Mutating a minibinder against MraZ

The target was the transcriptional regulator MraZ from Iamia.

Target sequence: MGHASVETEGEARRDDGPAPAPPSRLCGRFTNGIDAKSRVVMPAAFRAPFAADGGLITPWRGTCLAAMAPGEFDLYVARAAASLADAGEDVDRHLSTLWSSTVTFGLDLQGRLVLPEEVRSQVGITDEVRFQGRGRRVELWPGAITAEELDERADHLVTLGVVQSAYIPELES

Starting binder, 80 residues: SKKEKLEKLFEAVLENPSDLEVIREFIDYNNEIFSRGDREKIDKKNDYLDEIIEIAQSPLSKGEKQEKMKKIYEKILKLQ

Backbone model:
């Protein structure tokens, strides 16, 4: 009796341990209303990082909330701890405050998250949430955000464009 | 049209009333076309979509799911 060598069409990968997922590239702006049960639809463009394990929401610089997948939040905590230590701050006290101000969330099958009133009131969110992509995190803002608050990012992109233009070779005589 | 696409997606739900991926496509399109406007109607529509999800996850037979989902879909359409 012969035996067949089993080779599949798929490519085999070495199992050197879990590869980190590619960083999320969350971008854009969306505004959705909060329903009577304190739920708000996460924009479909922003759902992928949160689909498997949900995420965490924490106050961000006193102006908005930041939503991060668990792995991204862990990196944020590690960076915050290092910065606090470098500044000579009480790391354990500040991280305890960070964790006490943080909530977990999941997405339901409509893509909604629960944003309890005590959490959203910290940053002035009432009826609508403005979702802002920030690469690896989503920021949640009050719906009445001003054009000037939005233009800060636009000014950065203009600056970046100027730097890119500076790499164009000049004419040489 | 929007109405024709919504009906097509709902027919797919009826063919596979326990398939949450098929139901998600229907829900996402419904939420897309009802993203603004009368908040009370949007809240009621979202509650009806929650009922469809609950029925999909229930131990009901396919025929029972189809019957209940059709009634809910008609309520969603009347919110327009």
């Amino acid at each position: 009796m012969g035996h067949a060598s089993v080779e599949t069409e798929g490519e085999a990968r070495r199992d050197d341990g879990p590869a980190p997922a590619p960083p999320s590239r969350l971008c854009g702006r969306f505004t959705n209303g909060i329903d009577a049960k304190s739920r708000v639809v996460m924009p479909a463009a922003f759902r992928a990082p949160f689909a498997a394990d949900g995420g965490l929401i924490t106050p961000w610089r006193g102006t908005c909330l930041a939503a991060m997948a668990p792995g991204e939040f862990d990196l944020y905590v590690a960076r915050a701890a290092a910065s606090l230590a470098d500044a000579g701050e009480d790391v354990d006290r500040h991280l305890s405050t960070l964790w006490s101000s943080t909530v977990t969330f999941g997405l339901d099958l409509q893509g909604r998250l629960v944003l309890p009133e005590e959490v959203r009131s910290q940053v002035g969110i009432t009826d609508e949430v403005r979702f802002q992509g920030r690469g690896r995190r989503v920021e949640l803002w009050p719906g009445a955000i001003t054009a000037e608050e939005l233009d800060e990012r636009a000014d950065h992109l203009v600056t970046l464009g100027v730097v890119q233009s500076a790499y164009i070779p000049e004419l040489e005589s | 049209s929007k109405k024709e696409k919504l009906e097509k997606l709902f027919e797919a739900v009826l063919e596979n009333p326990s398939d949450l991926e098929v139901i998600r496509e229907f829900i996402d399109y419904n939420n897309e076309i009802f993203s603004r406007g009368d908040r009370e109607k949007i809240d009621k529509k979202n509650d009806y979509l929650d009922e469809i999800i609950e029925i999909a996850q229930s131990p009901l037979s396919k025929g029972e799911k189809q019957e209940k989902m059709k009634k809910i879909y008609e309520k969603i359409l009347k919110l327009q």

All structures and effects on binding described here were computed with a structure prediction model, not measured.

Trial 1 introduced I27->V/D43->L/Q57->D into the starting binder, the first parent, and ranked worse. The mutations trimmed a hydrophobic side chain in helix 2, and removed one negative charge from helix 3 while adding another. Neither design could be placed reliably on the target, so no contact explained the decline.

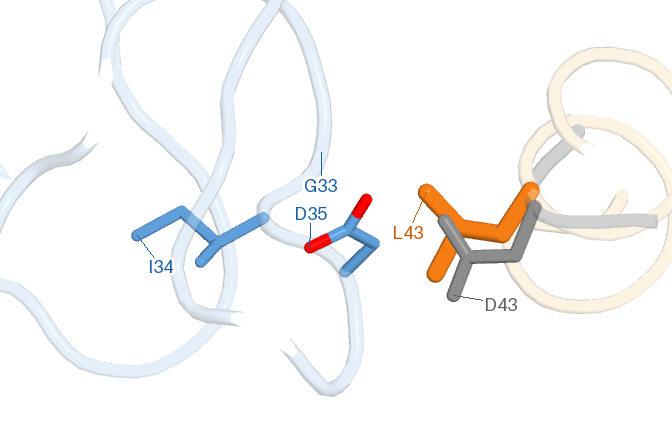
Binder D43->L near target G33, I34 and D35, with the parent laid onto the new pose, the old side chain gray, the new one orange and target residues blue. Dashes in these pictures mark polar contacts in a single prediction; the description keeps to bonds found in a majority of the models.

In trial 2, R39->D/L49->W lowered the predicted affinity. Both mutations lay in binder helix 3, where one reversed a charge and the other brought in a bulky aromatic ring. The binding mode remained uncertain, and their effects could not be separated.

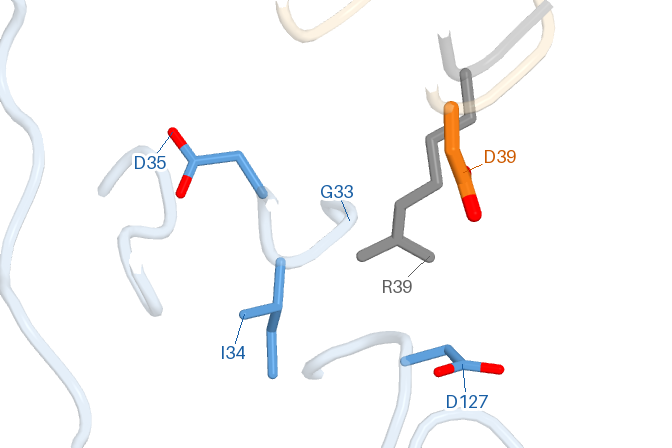
Binder R39->D with target G33, I34, D35 and D127.

Trial 3, I72->V, left the ranking about the same, and the parent was kept. This conservative mutation removed a single carbon from a side chain in binder helix 4, and the binder still had no well-defined position on the target.

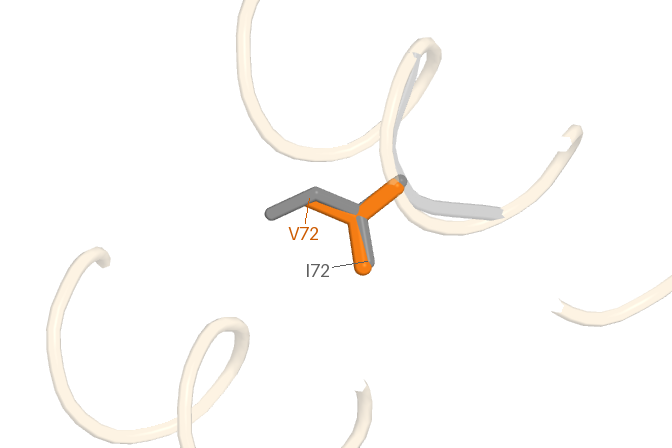
Binder I72->V, with the parent laid onto the new pose and no target residue near enough to draw.

With R24->P/I27->T/D50->L, trial 4 was expected to be a weaker binder. Proline lacks the backbone NH that a helix uses for hydrogen bonding, so it may have disturbed binder helix 2. However, position 27 also became polar and position 50 in helix 3 lost its charge, and there were no trustworthy contacts to distinguish these explanations.

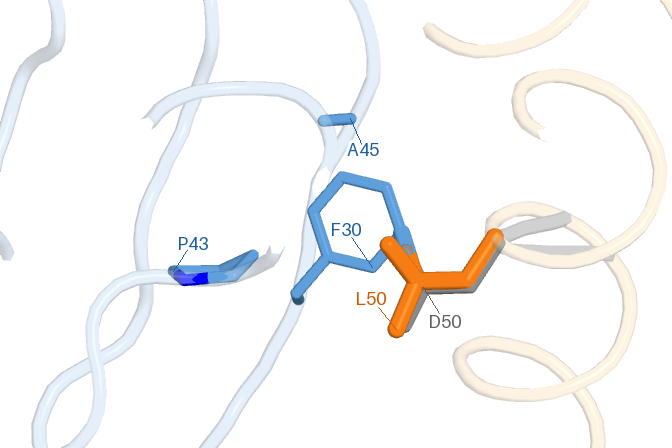
Binder D50->L near target F30, P43 and A45, with the parent laid onto the new pose.

Trial 5 made R39->L alone and ranked worse. Docking was again uncertain, but this single mutation in helix 3 suggested that binder R39 offered something leucine could not, perhaps its charge, reach or hydrogen bonding.

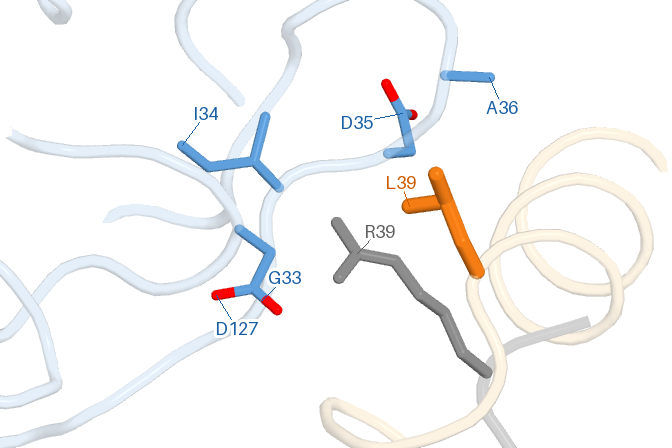
Binder R39->L with target G33, I34, D35, A36 and D127.

In trial 6, S35->A/D38->P improved the modelled interface and became the parent. Both mutations lay in the loop between binder helices 2 and 3, and the binder now took up a well-defined position. Binder A35 formed a backbone-to-backbone hydrogen bond with target G33, while binder P38 had no lasting contact with the target. Because proline restricts the backbone, the pair may have favored a loop shape that fitted the target, although neither mutation was tested alone.

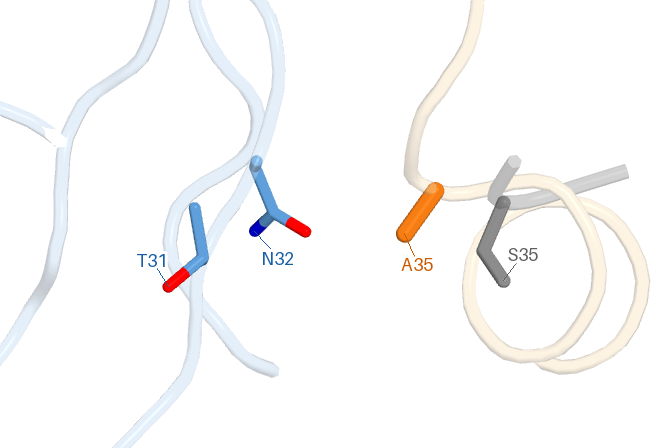
Binder S35->A beside target T31 and N32.

Trial 7 applied R36->L/I42->S/L49->A to this parent, and predicted affinity was far lower. In the parent, loop residue R36 had rested against target T31 and formed a salt bridge with target E128. In helix 3, binder I42 had lain against target D35, and binder L49 against target Q110. Leucine cannot form that salt bridge, and serine and alanine offer less surface for packing. Any of these losses might explain why the variant no longer docked reliably.

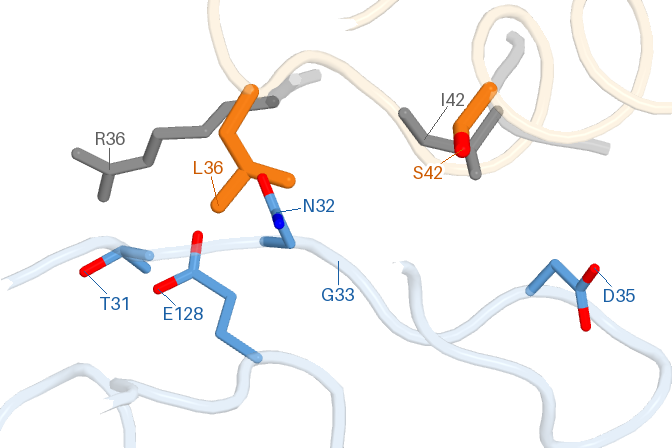
Binder R36->L/I42->S with target T31, N32, G33, D35 and E128.

R24->D/A35->Q/R39->H, in trial 8, ranked far worse. Binder R39 had hydrogen-bonded to the backbone of target I34, leaned against target D35 and formed a salt bridge with target D127. Histidine is shorter and mostly neutral, so it probably could not do the same work. Binder R24 had only grazed target L109, and binder A35 had bonded to target G33 through its backbone. That made position 39 the leading suspect for the loss of a defined binding mode, without clearing the others.

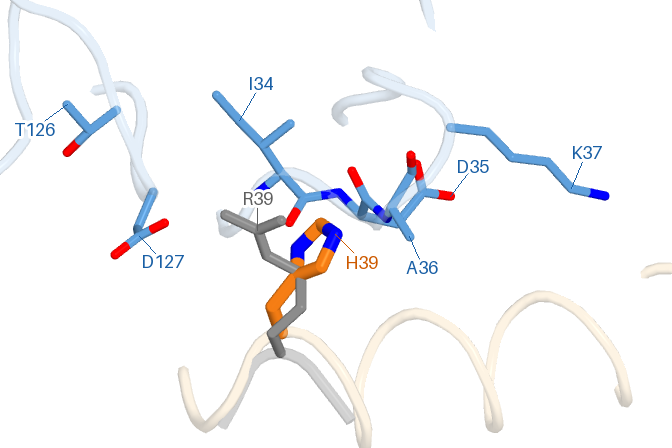
Binder R39->H near target I34, D35, T126 and D127, with the variant laid onto the parent's pose.

Trial 9 combined R24->M/D43->F/D50->Q, and the modelled interface deteriorated sharply. Binder D50 had formed salt bridges with target R39 and R112 and a hydrogen bond with target Q110. Glutamine can hydrogen-bond but has no charge to offer those arginines. Binder D43 had bonded to the backbone of target A36, despite sitting near the like charge of target D35. Phenylalanine would remove that repulsion but also the bond. Either mutation plausibly mattered more than the one at peripheral position 24, although the variant's placement was too uncertain to tell.

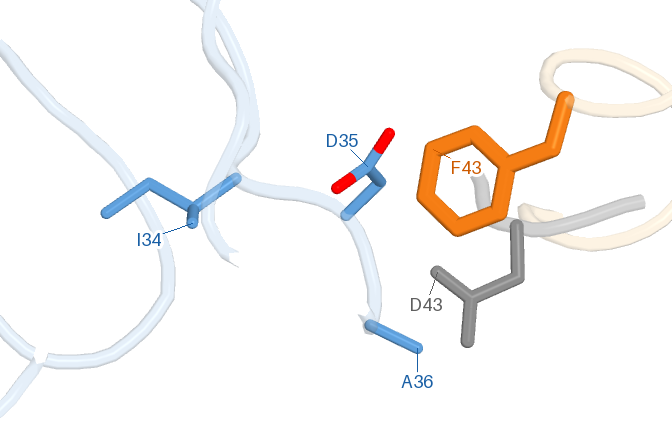
Binder D43->F with target I34, D35 and A36.

Trial 10, R24->I/I27->Q/D50->E, was expected to be a much weaker binder. This time binder position 50 kept its charge, yet reliable docking was lost again. The extra carbon of glutamate may have misaligned it with target R39 and R112. Alternatively, glutamine may have been a poor substitute for binder I27, which had fitted against target Q110, or the β-branched isoleucine may not have suited position 24.

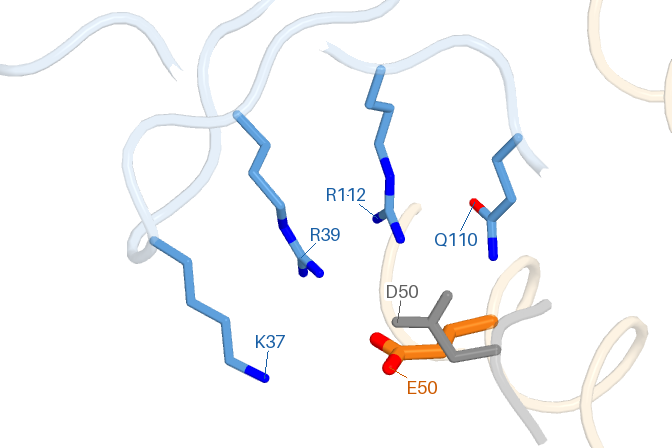
Binder D50->E with target K37, R39, Q110 and R112.

In trial 11, N46->P/L49->K gave far lower predicted affinity. Binder N46 had hydrogen-bonded to target D35 and shared a backbone hydrogen bond with target Q110, which binder L49 also touched. A proline within helix 3 probably distorted this stretch, and lysine would bring a positive charge toward a patch containing target arginines. The variant had no dependable binding mode in which to check either idea.

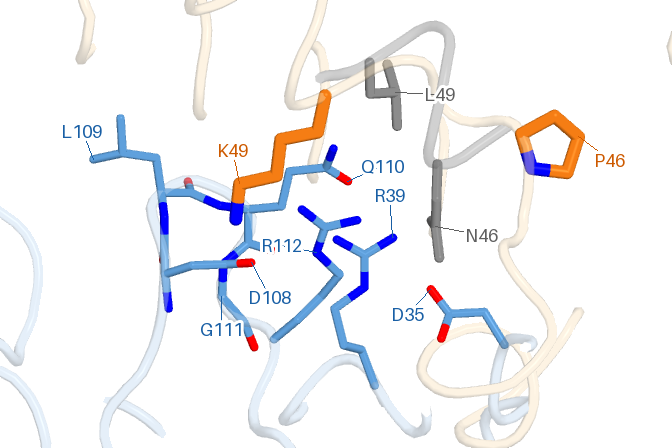
Binder N46->P/L49->K near target D35, R39, Q110 and R112, with the variant laid onto the parent's pose.

Trial 12 made the single mutation D28->E and ranked far worse. Binder D28, in helix 2, had formed a salt bridge with target R47. Glutamate kept the charge and added only one carbon, yet the binder could no longer be placed with confidence. The contacts did not explain so large an effect.

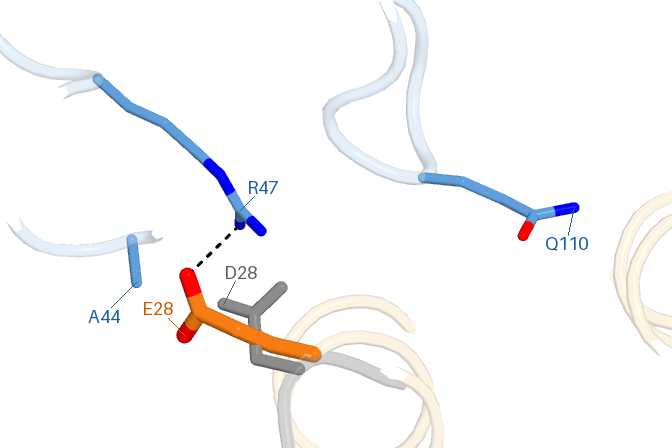
Binder D28->E with target A44, R47 and Q110.

L20->Q, in trial 13, ranked better and joined A35 and P38 in the parent. Neither leucine nor the more polar glutamine made a persistent target contact from this site early in binder helix 2. Elsewhere, binder R39 even lost its hydrogen bond to the backbone of target I34, so the gain had no evident source at the interface.

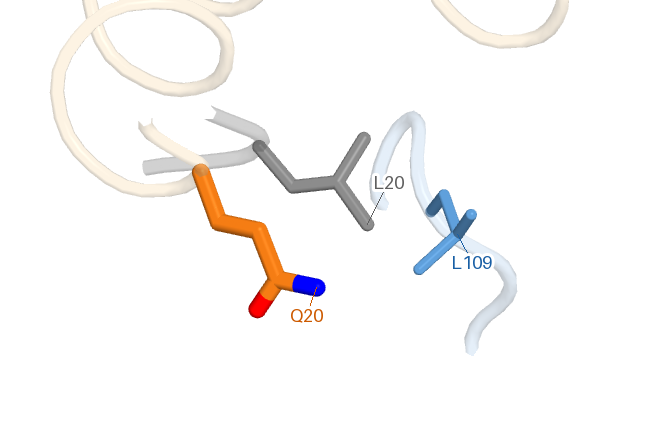
Binder L20->Q near target L109.

Trial 14 introduced Q20->M/D28->E/L49->T, and the modelled interface improved greatly, so all three were carried forward. Binder M20 brushed target L109, and binder E28 kept the salt bridge with target R47. Binder T49 hydrogen-bonded to target Q110, where leucine had offered only nonpolar contact; a hydroxyl is a natural partner for such a polar residue.

Other contacts shifted too. Binder R39 regained its bond to the backbone of target I34 and added one to that of target T126, while losing contact with target A36. Binder I42 now also met target G33, and binder N46 gave up its backbone hydrogen bond with target Q110. No single mutation could be credited. Notably, D28->E had been very costly alone in trial 12, which suggested that its effect depended on the residues at binder positions 20 or 49.

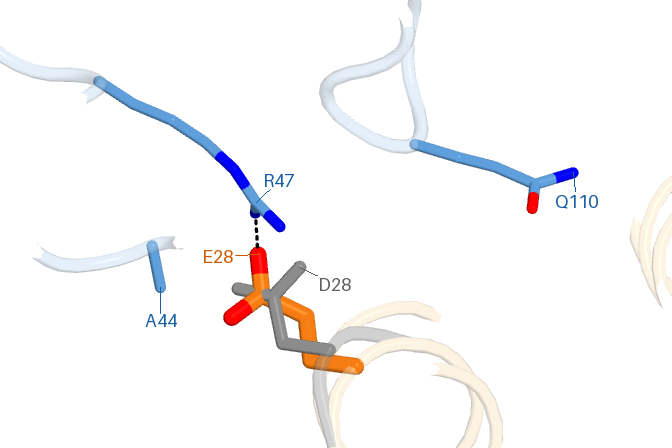
Binder D28->E alongside target A44, R47 and Q110.

In trial 15, R24->Q left predicted affinity essentially unchanged, and the parent stayed. Arginine and glutamine both made only glancing contact with target L109. The charge at this helix 2 position therefore seemed dispensable, consistent with the idea that the accompanying mutations drove the losses in trials 8 to 10, though those used other substitutions and an earlier parent.

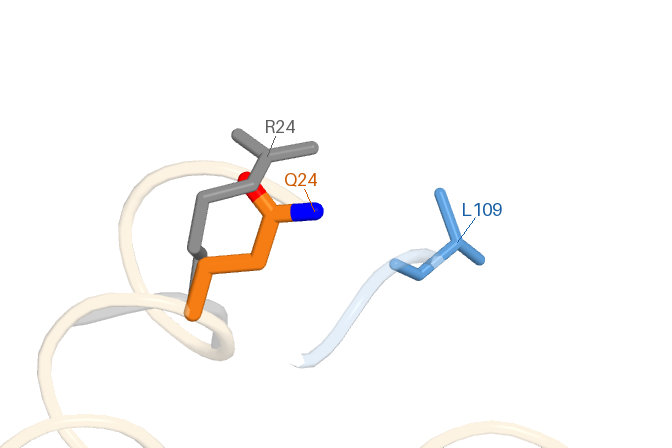
Binder R24->Q near target L109.

The best design overall came from trial 14 and carried L20->M/D28->E/S35->A/D38->P/L49->T. It ranked far better than the start, and its interface was predicted with confidence.

Final sequence: SKKEKLEKLFEAVLENPSDMEVIREFIEYNNEIFARGPREKIDKKNDYTDEIIEIAQSPLSKGEKQEKMKKIYEKILKLQ

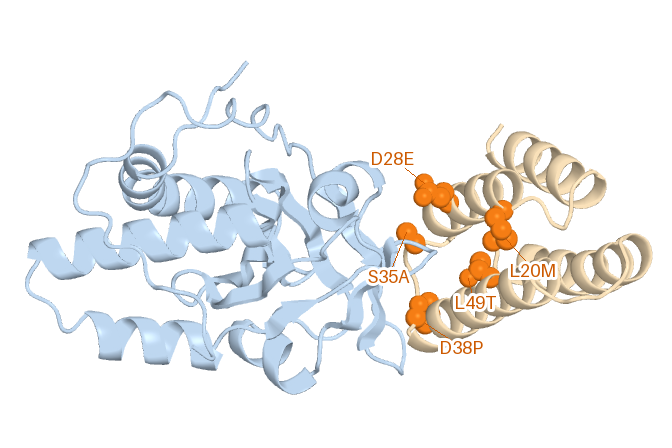
The whole final complex, with the target pale blue, the binder pale orange and side chains that differ from the start as orange spheres.

Against this target, the predictions favored a largely polar interface built from binder helices 2 and 3 and their connecting loop. In the loop, they favored A35 together with P38, with the A35 backbone bonded to target G33. They also favored long, positive side chains facing target acids: binder R36 for target E128, and binder R39 for target D127 and the backbones of target I34 and T126. Binder acids answered the target's arginines, with D50 facing target R39 and R112, and E28 facing target R47.

Around target Q110, the favored arrangement combined hydrogen bonds from binder N31, T49 and D50 with hydrophobic support from binder I27 and I53, the latter also reaching target L109. Binder I42 covered target G33 and D35, binder D43 bonded to the backbone of target A36, and binder N46 bonded to target D35 and R112.

The predictions argued against replacing binder R39, and against lengthening binder D28 on its own. On the less direct evidence of combined mutations, they also disfavored removing the charges at binder positions 36 and 50, shrinking I42, making position 43 hydrophobic, or placing proline inside either contacting helix.